The surface this binder covers is a mostly acidic patch with two basic spots. It belongs to an acireductone dioxygenase from Roseivivax, a member of an enzyme family that works in methionine salvage.

Target sequence: MTQPIHIPHETPEVKVLRETTRGGLKYRLLVDADYGPSSEITQGLFYLYGGHVEDLHRHDIPETLHVVEGSGKITLEDREIEVTPGDTVFVPAGCRHGFDADDDMTLLFTFPVPRFAEIDFDYGDAG

Starting binder, a 94-residue minibinder: DEMMRRIAEFQRFVDEELAKGRAIRDLARAAGGAEGRRYREELRRFLTPLLDRTREFFRAARRYYDRRGDDEGYERARQEQVALARRIRAVGAQ

Backbone model:
């Protein structure tokens, strides 16, 4: 039984996706089955600090990424695109992608699956 | 230190390249229409390698400070990349 949910900004906890000695890639879940009974959509925010490089990876589900703040370069397979606030990128299932953040970046991500935690980010083929 | 000198030299190099970029931008503004769009594409092709060189340079600079345990130097290098990339992209955003 799905109920509407209002999530005030900054209420969801910021979590660490990757840890490094200089910090990590962080995220905040906005819509996810762990917050409530969302069975179809995961949506959240990735936070990349300026200078962060997110290595090429892929996942078996598609993704949209919308640039909320900051700028950088996205690599999509062998294509490189400069992105700025307001840009949206659709990443097909299995498409390898990565980021070079020029600035502190906030990316709104959406996956058509219930839970972020169940997404398999495959970095192995990219090296 | 040696890395601070290299950063200053790179910043000056970028300044010189941005002067060339602004000249292309000015041509795009003056031309308008299809010719203006052609100059805009030329500007993008000029600035994109500069952004890439900036990314590569400051990645090396941050690695230099990281290997030495110099947290303040690392953060300065990170912040300098941010500032410089913003300047490059500002030329391209016009």
């Amino acid at each position: 039984m799905t109920q509407p949910i209002h999530i005030p900004h900054e209420t969801p906890e910021v979590k660490v996706l990757r840890e490094t000695t200089r910090g990590g890639l962080k995220y905040r879940l906005l819509v996810d089955a762990d917050y409530g009974p969302s069975s179809e959509i995961t949506q959240g925010l990735f936070y990349l600090y300026g200078g962060h490089v997110e290595d090429l990876h892929r996942h078996d589900i598609p993704e949209t990424l919308h640039v909320v703040e900051g700028s950088g370069k996205i690599t999509l397979e062998d294509r490189e695109i400069e992105v700025t606030p307001g840009d949206t990128v659709f990443v097909p299932a299995g498409c390898r992608h990565g980021f070079d953040a020029d600035d502190d970046m906030t990316l709104l991500f959406t996956f058509p699956v219930p839970r972020f935690a169940e997404i398999d980010f495959d970095y192995g083929d990219a090296g | 230190d040696e890395m601070m000198r290299r950063i200053a030299e790179f910043q000056r190099f970028v300044d010189e390249e941005l002067a060339k970029g602004r000249a292309i931008r000015d041509l795009a503004r003056a031309a308008g229409g299809a010719e203006g769009r052609r100059y805009r594409e030329e500007l993008r092709r000029f600035l994109t390698p500069l952004l890439d060189r900036t990314r590569e340079f400051f990645r090396a600079a941050r690695r230099y400070y990281d290997r030495r345990g110099d947290d303040e130097g690392y953060e300065r290098a990170r912040q300098e990349q941010v500032a410089l990339a913003r300047r490059i992209r500002a030329v391209g955003a016009q």

On the target, strand residues E80, E82 and D100 and loop residues D102, D103 and D104 supply negative charge. K73 and R22 supply positive charge. Between them lie small or flat stretches, chiefly G50, G51, G72 and A101, with Y49 and V53 close by.

The starting binder meets this surface with helices 2 and 3. On helix 2, R55 forms salt bridges with the target's E82 and D102, R59 pairs with D100, D52 pairs with K73, and D66 pairs with R22. On helix 3, R78 and R86 reach D104 and D103, while V82 and A85 pack between them.

Both the structures and the outcomes below are computed; nothing here has been measured at the bench. Each trial is compared with the working design, the best version so far, which at first is the starting binder.

## Trial 1: R55E

The R55E variant shows much reduced predicted binding to the target, so the working design stays as it is. R55 sits mid-helix 2, where it pairs with the target's E82 and D102 and packs on K73 and D100. The model finds no dependable placement for E55, so its new contacts can't be read. A likely reason is charge: glutamate would bring a negative group towards E82 and D102, and nearby K73 does not appear to compensate.

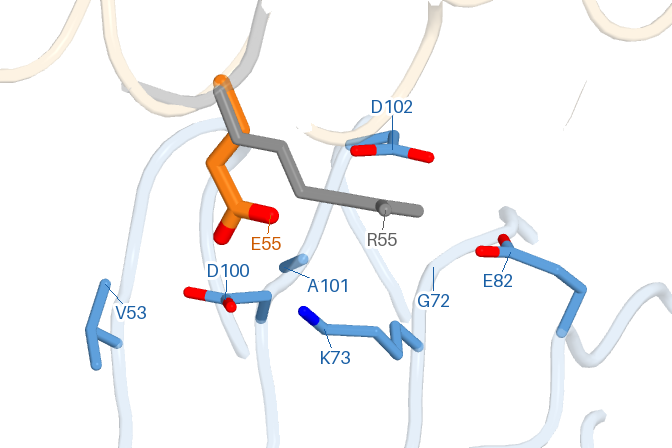
R55E, with the old side chain gray, the new one orange and the target's residues blue, including K73, E82, D100 and D102; the variant is laid onto the earlier pose. Throughout, dashed lines are the polar contacts of just the one model drawn; the text goes by what most predictions agree on, which may be fewer bonds.

## Trial 2: D66Q+V82L+R89H

Outcome for D66Q+V82L+R89H: binder likely much looser than the working design, which is kept. D66, near the end of helix 2, pairs with the target's R22. On helix 3, V82 packs on G50 and D103, and R89 lies against S71. The variant has no reliable modelled pose. Losing the negative charge opposite R22 may contribute, but the three substitutions arrive together and their effects can't be separated.

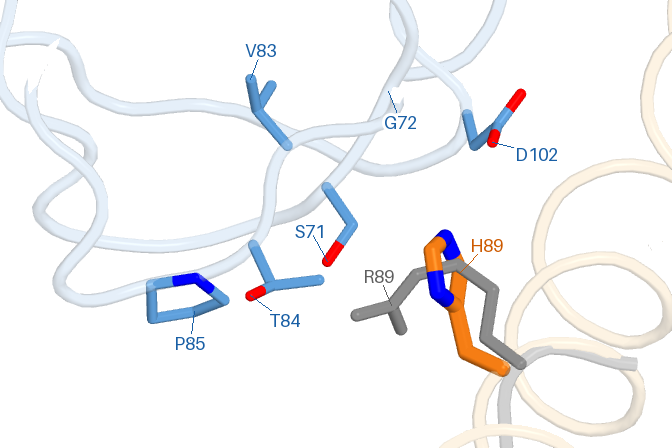
R89H laid onto the earlier pose, near the target's S71, T84 and P85.

## Trial 3: Q11E+L51R+V82I

If the binder undergoes Q11E+L51R+V82I, its complex with the target is predicted to form more readily. All three substitutions are carried forward. Position 11, on helix 1, has no steady target contact before or after. On helix 2, L51 has only slight contact with the target's E82 and D102, whereas R51 packs on E82. On helix 3, I82 keeps V82's packing on G50 and D103. Elsewhere, the binder's R55 now also packs on D102, and R89 hydrogen-bonds to the backbone of G70. Arginine's positive charge suits the acidic surroundings of position 51, though the trial doesn't show which substitution matters most.

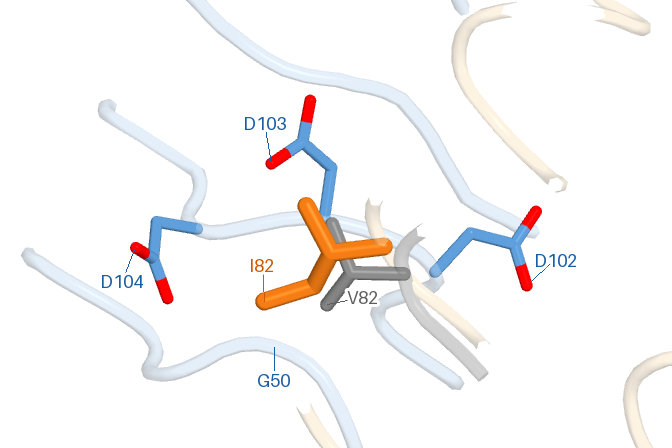
V82I beside the target's G50, D102, D103 and D104.

## Trial 4: R89Y

The R89Y variant shows essentially unchanged predicted binding to the target, and the working design is retained without it. R89, near the end of helix 3, packs on the target's S71, T84 and P85, pairs with D103 and hydrogen-bonds to the backbone of G70. Y89 keeps only the packing on T84 and P85. Perhaps tyrosine's aromatic surface makes up for the lost charge, leaving the balance about even.

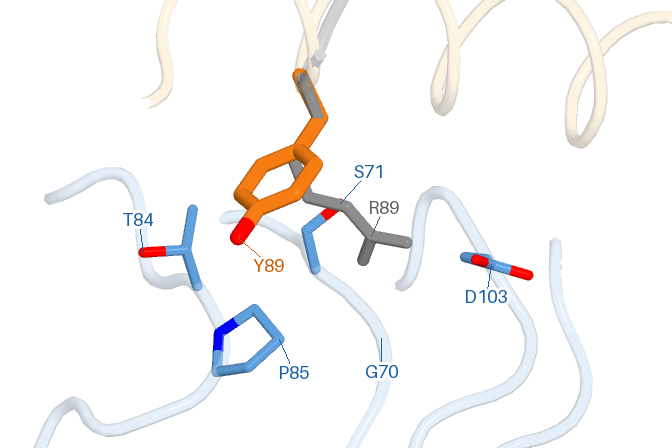
R89Y beside the target's G70, S71, T84, P85 and D103.

## Trial 5: D66W

Outcome for D66W: binder likely much looser than the working design, which does not change. D66 forms a salt bridge with the target's R22. With W66 the model settles on no trustworthy pose, so any replacement contact is unknown. Tryptophan is large and uncharged, so it can't restore the charge pairing with R22; that loss is a plausible reason for the result.

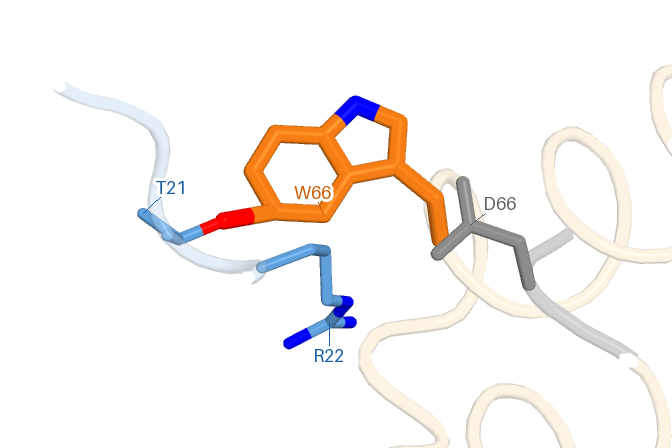
D66W near the target's T21 and R22.

## Trial 6: Q81F

If the binder undergoes Q81F, its complex with the target is predicted to form more readily, and F81 joins the working design. Position 81 is on helix 3. Q81 makes only glancing contact with the target's G51, A101 and D102, while F81 packs on G51 and D102. The binder's F58 also gains packing on G51. There is a cost: R62 loses its contacts with G51, and R55 its packing on D102. The likely gain is the broad, nonpolar ring, which covers this flat stretch better than glutamine does.

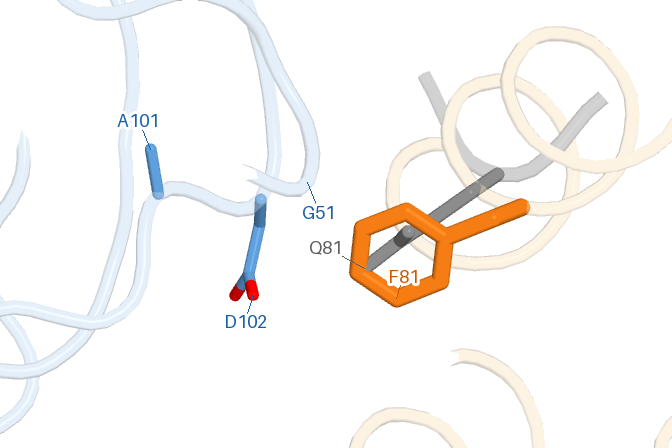
Q81F beside the target's G51, A101 and D102.

## Trial 7: R78W

The R78W variant shows much reduced predicted binding to the target, so R78 stays. This helix 3 arginine hydrogen-bonds to the backbone of the target's G50, packs on that residue and pairs with D104. W78 has no clear modelled placement. Tryptophan offers size but no positive charge for D104, which may be why it fails to replace arginine here.

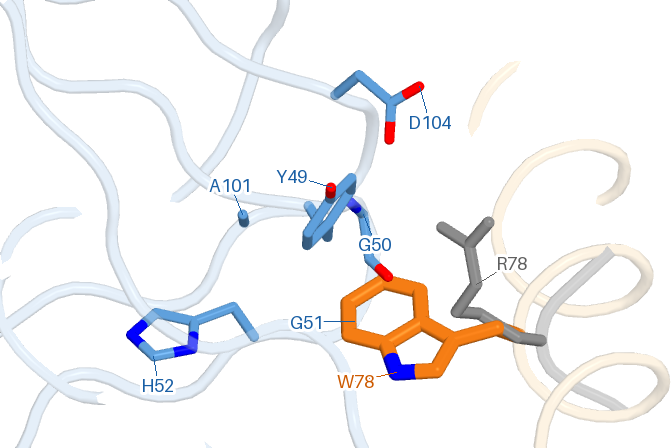
R78W laid onto the earlier pose, near the target's Y49, G50, G51 and D104.

## Trial 8: F81S

Outcome for F81S: binder likely looser than the working design, which keeps F81. The phenylalanine packs on the target's G51 and D102; S81 has no steady contact there, and the binder's F58 also loses its packing on G51. Serine is probably too small to cover the surface that the aromatic ring had covered.

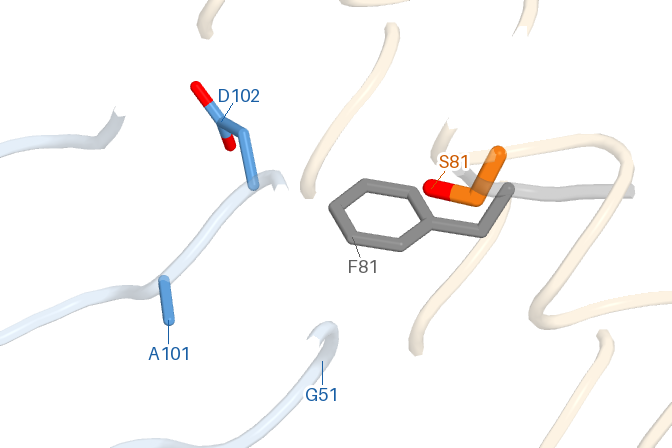
F81S beside the target's G51, A101 and D102.

## Trial 9: R55W+Y74L+A85K

If the binder undergoes R55W+Y74L+A85K, its complex with the target is predicted to form far less readily. None of the three is kept. On helix 2, W55 packs on the target's G51, V53, D100 and A101 and hydrogen-bonds to D102, but R55's salt bridges with E82 and D102 are gone. On helix 3, L74 loses Y74's packing on R22, while K85 adds a salt bridge with D102. The binder's D52 and R59 also lose their salt bridges with K73 and D100. The loss of charge pairing outweighing the new contacts is a reasonable reading, but blame can't be assigned to one substitution.

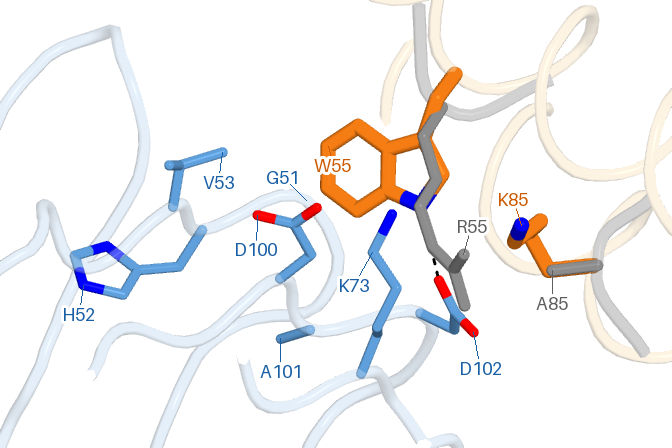
R55W and A85K near the target's G51, V53, K73, D100 and D102.

## Trial 10: I82V

The I82V variant shows reduced predicted binding to the target, and I82 remains. Both side chains pack on the target's G50 and D103, so the direct contacts look alike. Nearby, the binder's R78 gives up its salt bridge with D104 and packs on Y49 instead. Valine is one carbon shorter than isoleucine, and slightly poorer filling may be the cause.

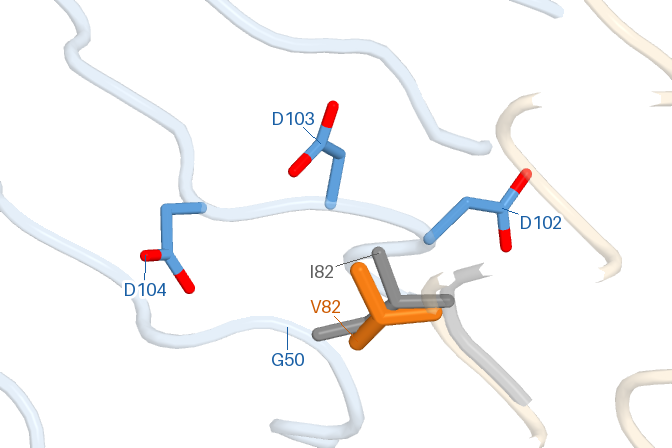
I82V beside the target's G50, D102, D103 and D104.

## Trial 11: Y74W

Outcome for Y74W: binder likely looser than the working design, so Y74 is kept. At the start of helix 3, Y74 packs on the target's R22. W74 does the same and adds a hydrogen bond to R22's backbone. Elsewhere the binder gains some contacts through F58, Y65 and R59, but F81 loses its packing on G51 and D102, and D52 loses its salt bridge with K73. The larger tryptophan may disturb the fit of its neighbors.

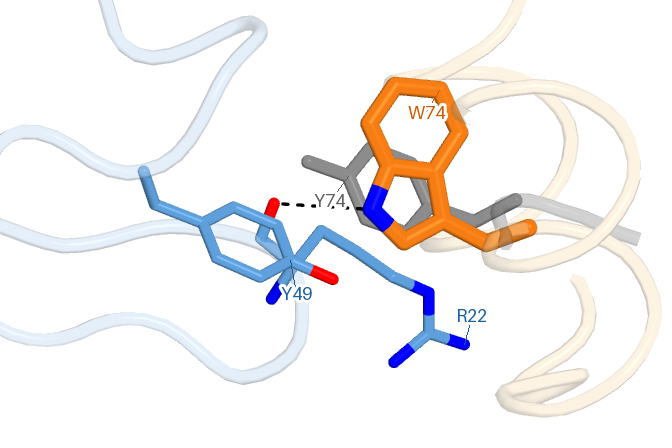
Y74W beside the target's R22 and Y49.

## Trial 12: R86L

If the binder undergoes R86L, its complex with the target is predicted to form less readily, and the working design keeps R86. This helix 3 arginine pairs with the target's D103. L86 still packs on D103 but cannot form a salt bridge. The missing positive charge is the simplest explanation.

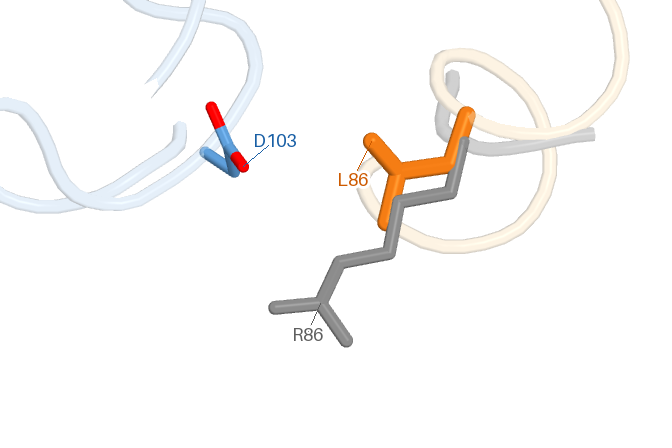
R86L beside the target's D103.

## Trial 13: R59P+R62M+D66W

The R59P+R62M+D66W variant shows much reduced predicted binding to the target; all three are set aside. On helix 2, R59 pairs with the target's D100, R62 makes faint contact with G51, and D66 pairs with R22. No firm pose emerges for the variant. Proline tends to break helices, which may matter at position 59, but D66W alone already gave a large predicted loss in trial 5, so the parts played by the other two remain unknown.

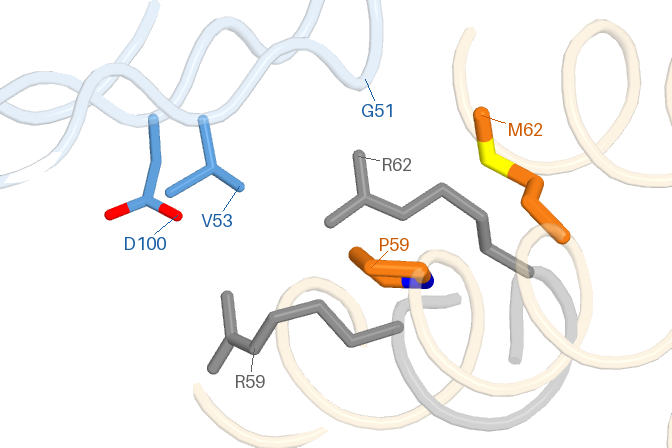
R59P and R62M laid onto the earlier pose, near the target's G51, V53 and D100.

## Trial 14: A85M

Outcome for A85M: binder likely tighter than the working design, and M85 is carried forward. Position 85 lies on helix 3, where both alanine and methionine pack on the target's D102. Around it, the binder's R62 regains packing on G51 and a hydrogen bond to that residue's backbone, while F58 loses its packing there. Methionine's longer side chain probably covers more surface than alanine's.

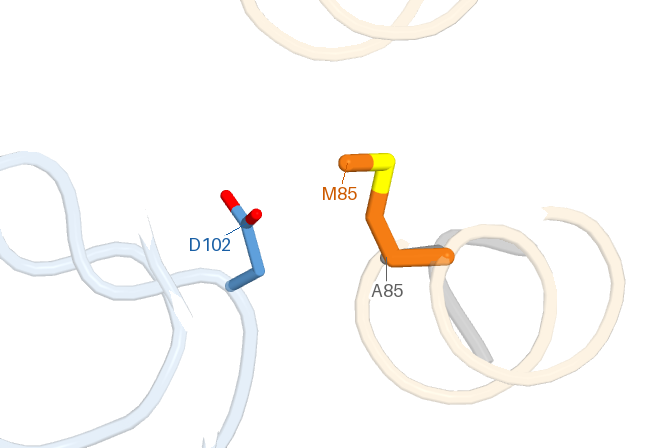
A85M beside the target's D102.

## Trial 15: F81S

If the binder undergoes F81S, now with M85 present, its complex with the target is predicted to form less readily. F81 stays. S81 again has no steady contact, losing the packing on the target's G51 and D102. The binder's R62 and I82 also lose packing, on G51 and G50, and R89 exchanges its salt bridge with D103 for one with E82. As in trial 8, serine's small size is the likely problem.

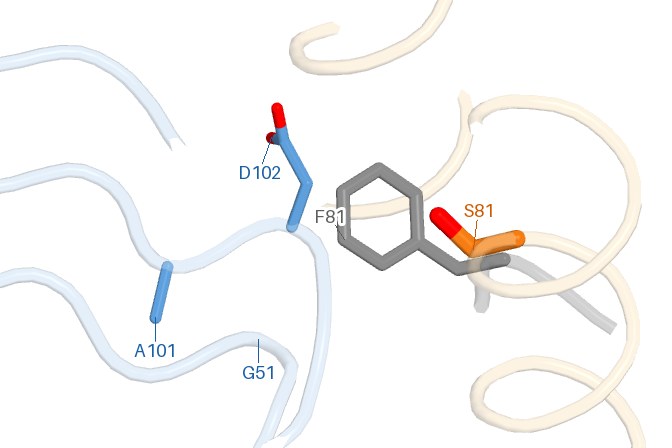
F81S beside the target's G51, A101 and D102, in the design carrying M85.

## Trial 16: F81K

The F81K variant shows much reduced predicted binding to the target, so the working design is unaltered. K81 forms a salt bridge with the target's D102, packs on it and hydrogen-bonds to the backbone of A101. Yet F81's packing on G51 disappears, as does I82's on G50. Apparently, a matching charge does not make up for the lost aromatic surface at this position.

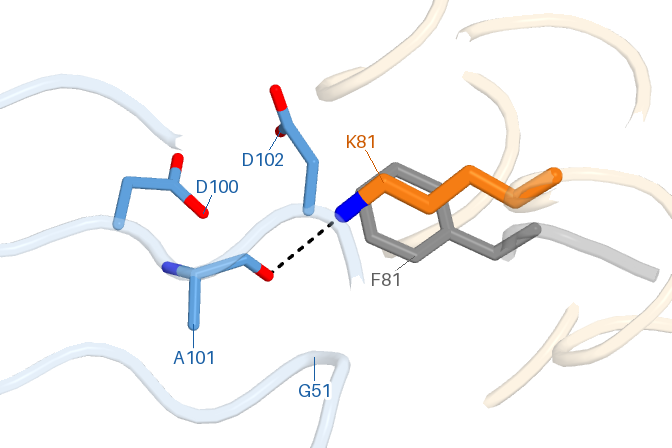
F81K beside the target's G51, D100, A101 and D102.

## Trial 17: G69F

Outcome for G69F: binder likely looser than the working design, which keeps G69. This glycine lies in the loop between helices 2 and 3, with only marginal contact with the target's R22. F69 makes no steady contact at all, and the binder's R62 loses both contacts with G51. A bulky ring that gains nothing for itself may be disturbing the loop, though the contacts don't prove it.

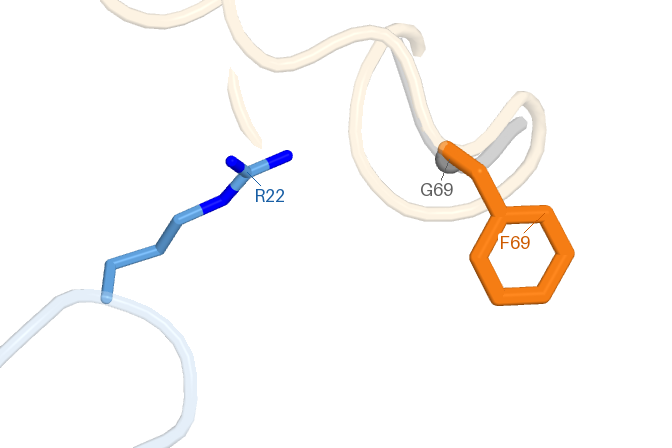
G69F near the target's R22.

## Trial 18: R51K+D71S+F81R

If the binder undergoes R51K+D71S+F81R, its complex with the target is predicted to form far less readily; none is adopted. K51 touches the target's E82 only lightly, where R51 packs on it. S71 loses D71's salt bridge with R22. R81 pairs with D100 and D102 and hydrogen-bonds to the backbone of A101, but lacks F81's packing. That echoes F81K, although the shares of the three substitutions can't be separated.

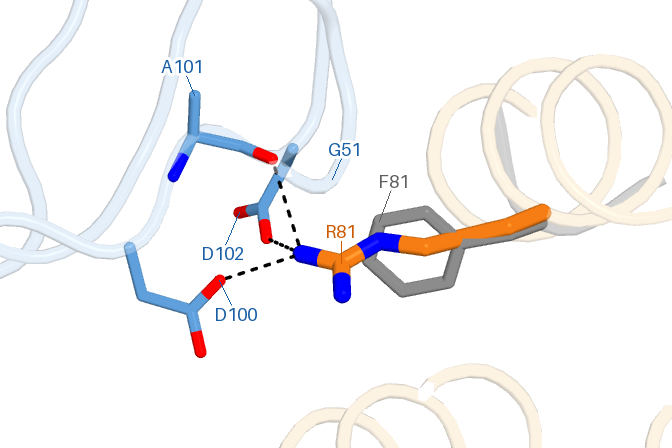
F81R beside the target's G51, D100, A101 and D102.

## Trial 19: Y74L

The Y74L variant shows reduced predicted binding to the target, and Y74 is retained. Both tyrosine and leucine pack on the target's R22, so the contacts alone don't explain the drop. Leucine lacks an aromatic ring to lay against the positively charged arginine, which may be part of the answer.

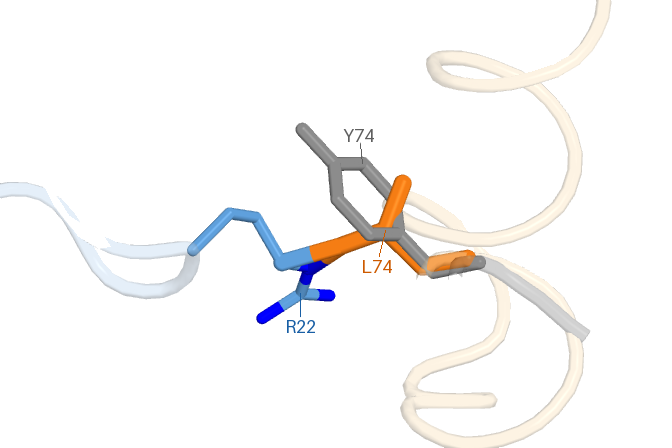
Y74L beside the target's R22.

## The final design

The best design is the one reached in trial 14. It carries Q11E, L51R, Q81F, V82I and A85M, and its predicted binding is far better than the starting binder's.

Final binder sequence: DEMMRRIAEFERFVDEELAKGRAIRDLARAAGGAEGRRYREELRRFLTPLRDRTREFFRAARRYYDRRGDDEGYERARQEFIALMRRIRAVGAQ

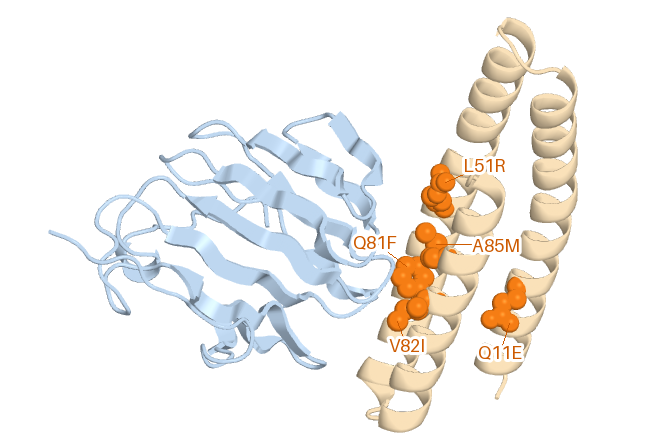
The whole final complex, with the target pale blue, the binder pale orange and the side chains that differ from the start shown as orange spheres.

## What this target wants from a binder

The predictions favor positive side chains facing the target's acidic residues. R55 opposite E82 and D102, R78 opposite D104 and R86 opposite D103 each lose ground when replaced alone. Arginine at 51 also looks useful near E82, but it was only ever changed alongside other positions. R89 is more forgiving, since tyrosine does about as well.

Around the target's R22 the need reverses. D66 should stay negative, and D71 probably should too, though it was tested only in a combination. Y74 is best left as tyrosine: both a larger aromatic and a smaller aliphatic side chain are predicted to weaken binding.

Between the charged contacts, the predictions favor nonpolar side chains that fill space. Phenylalanine at 81 covers G51 and D102 better than glutamine or serine, and lysine fares badly there despite its salt bridge. Isoleucine at 82 outperforms valine, and methionine at 85 outperforms alanine.

What to avoid, then, is reversing or removing charge at the key salt bridges, shrinking the nonpolar center, or adding bulk at G69. A new contact is not a gain in itself: it has to be weighed against the contacts lost around it.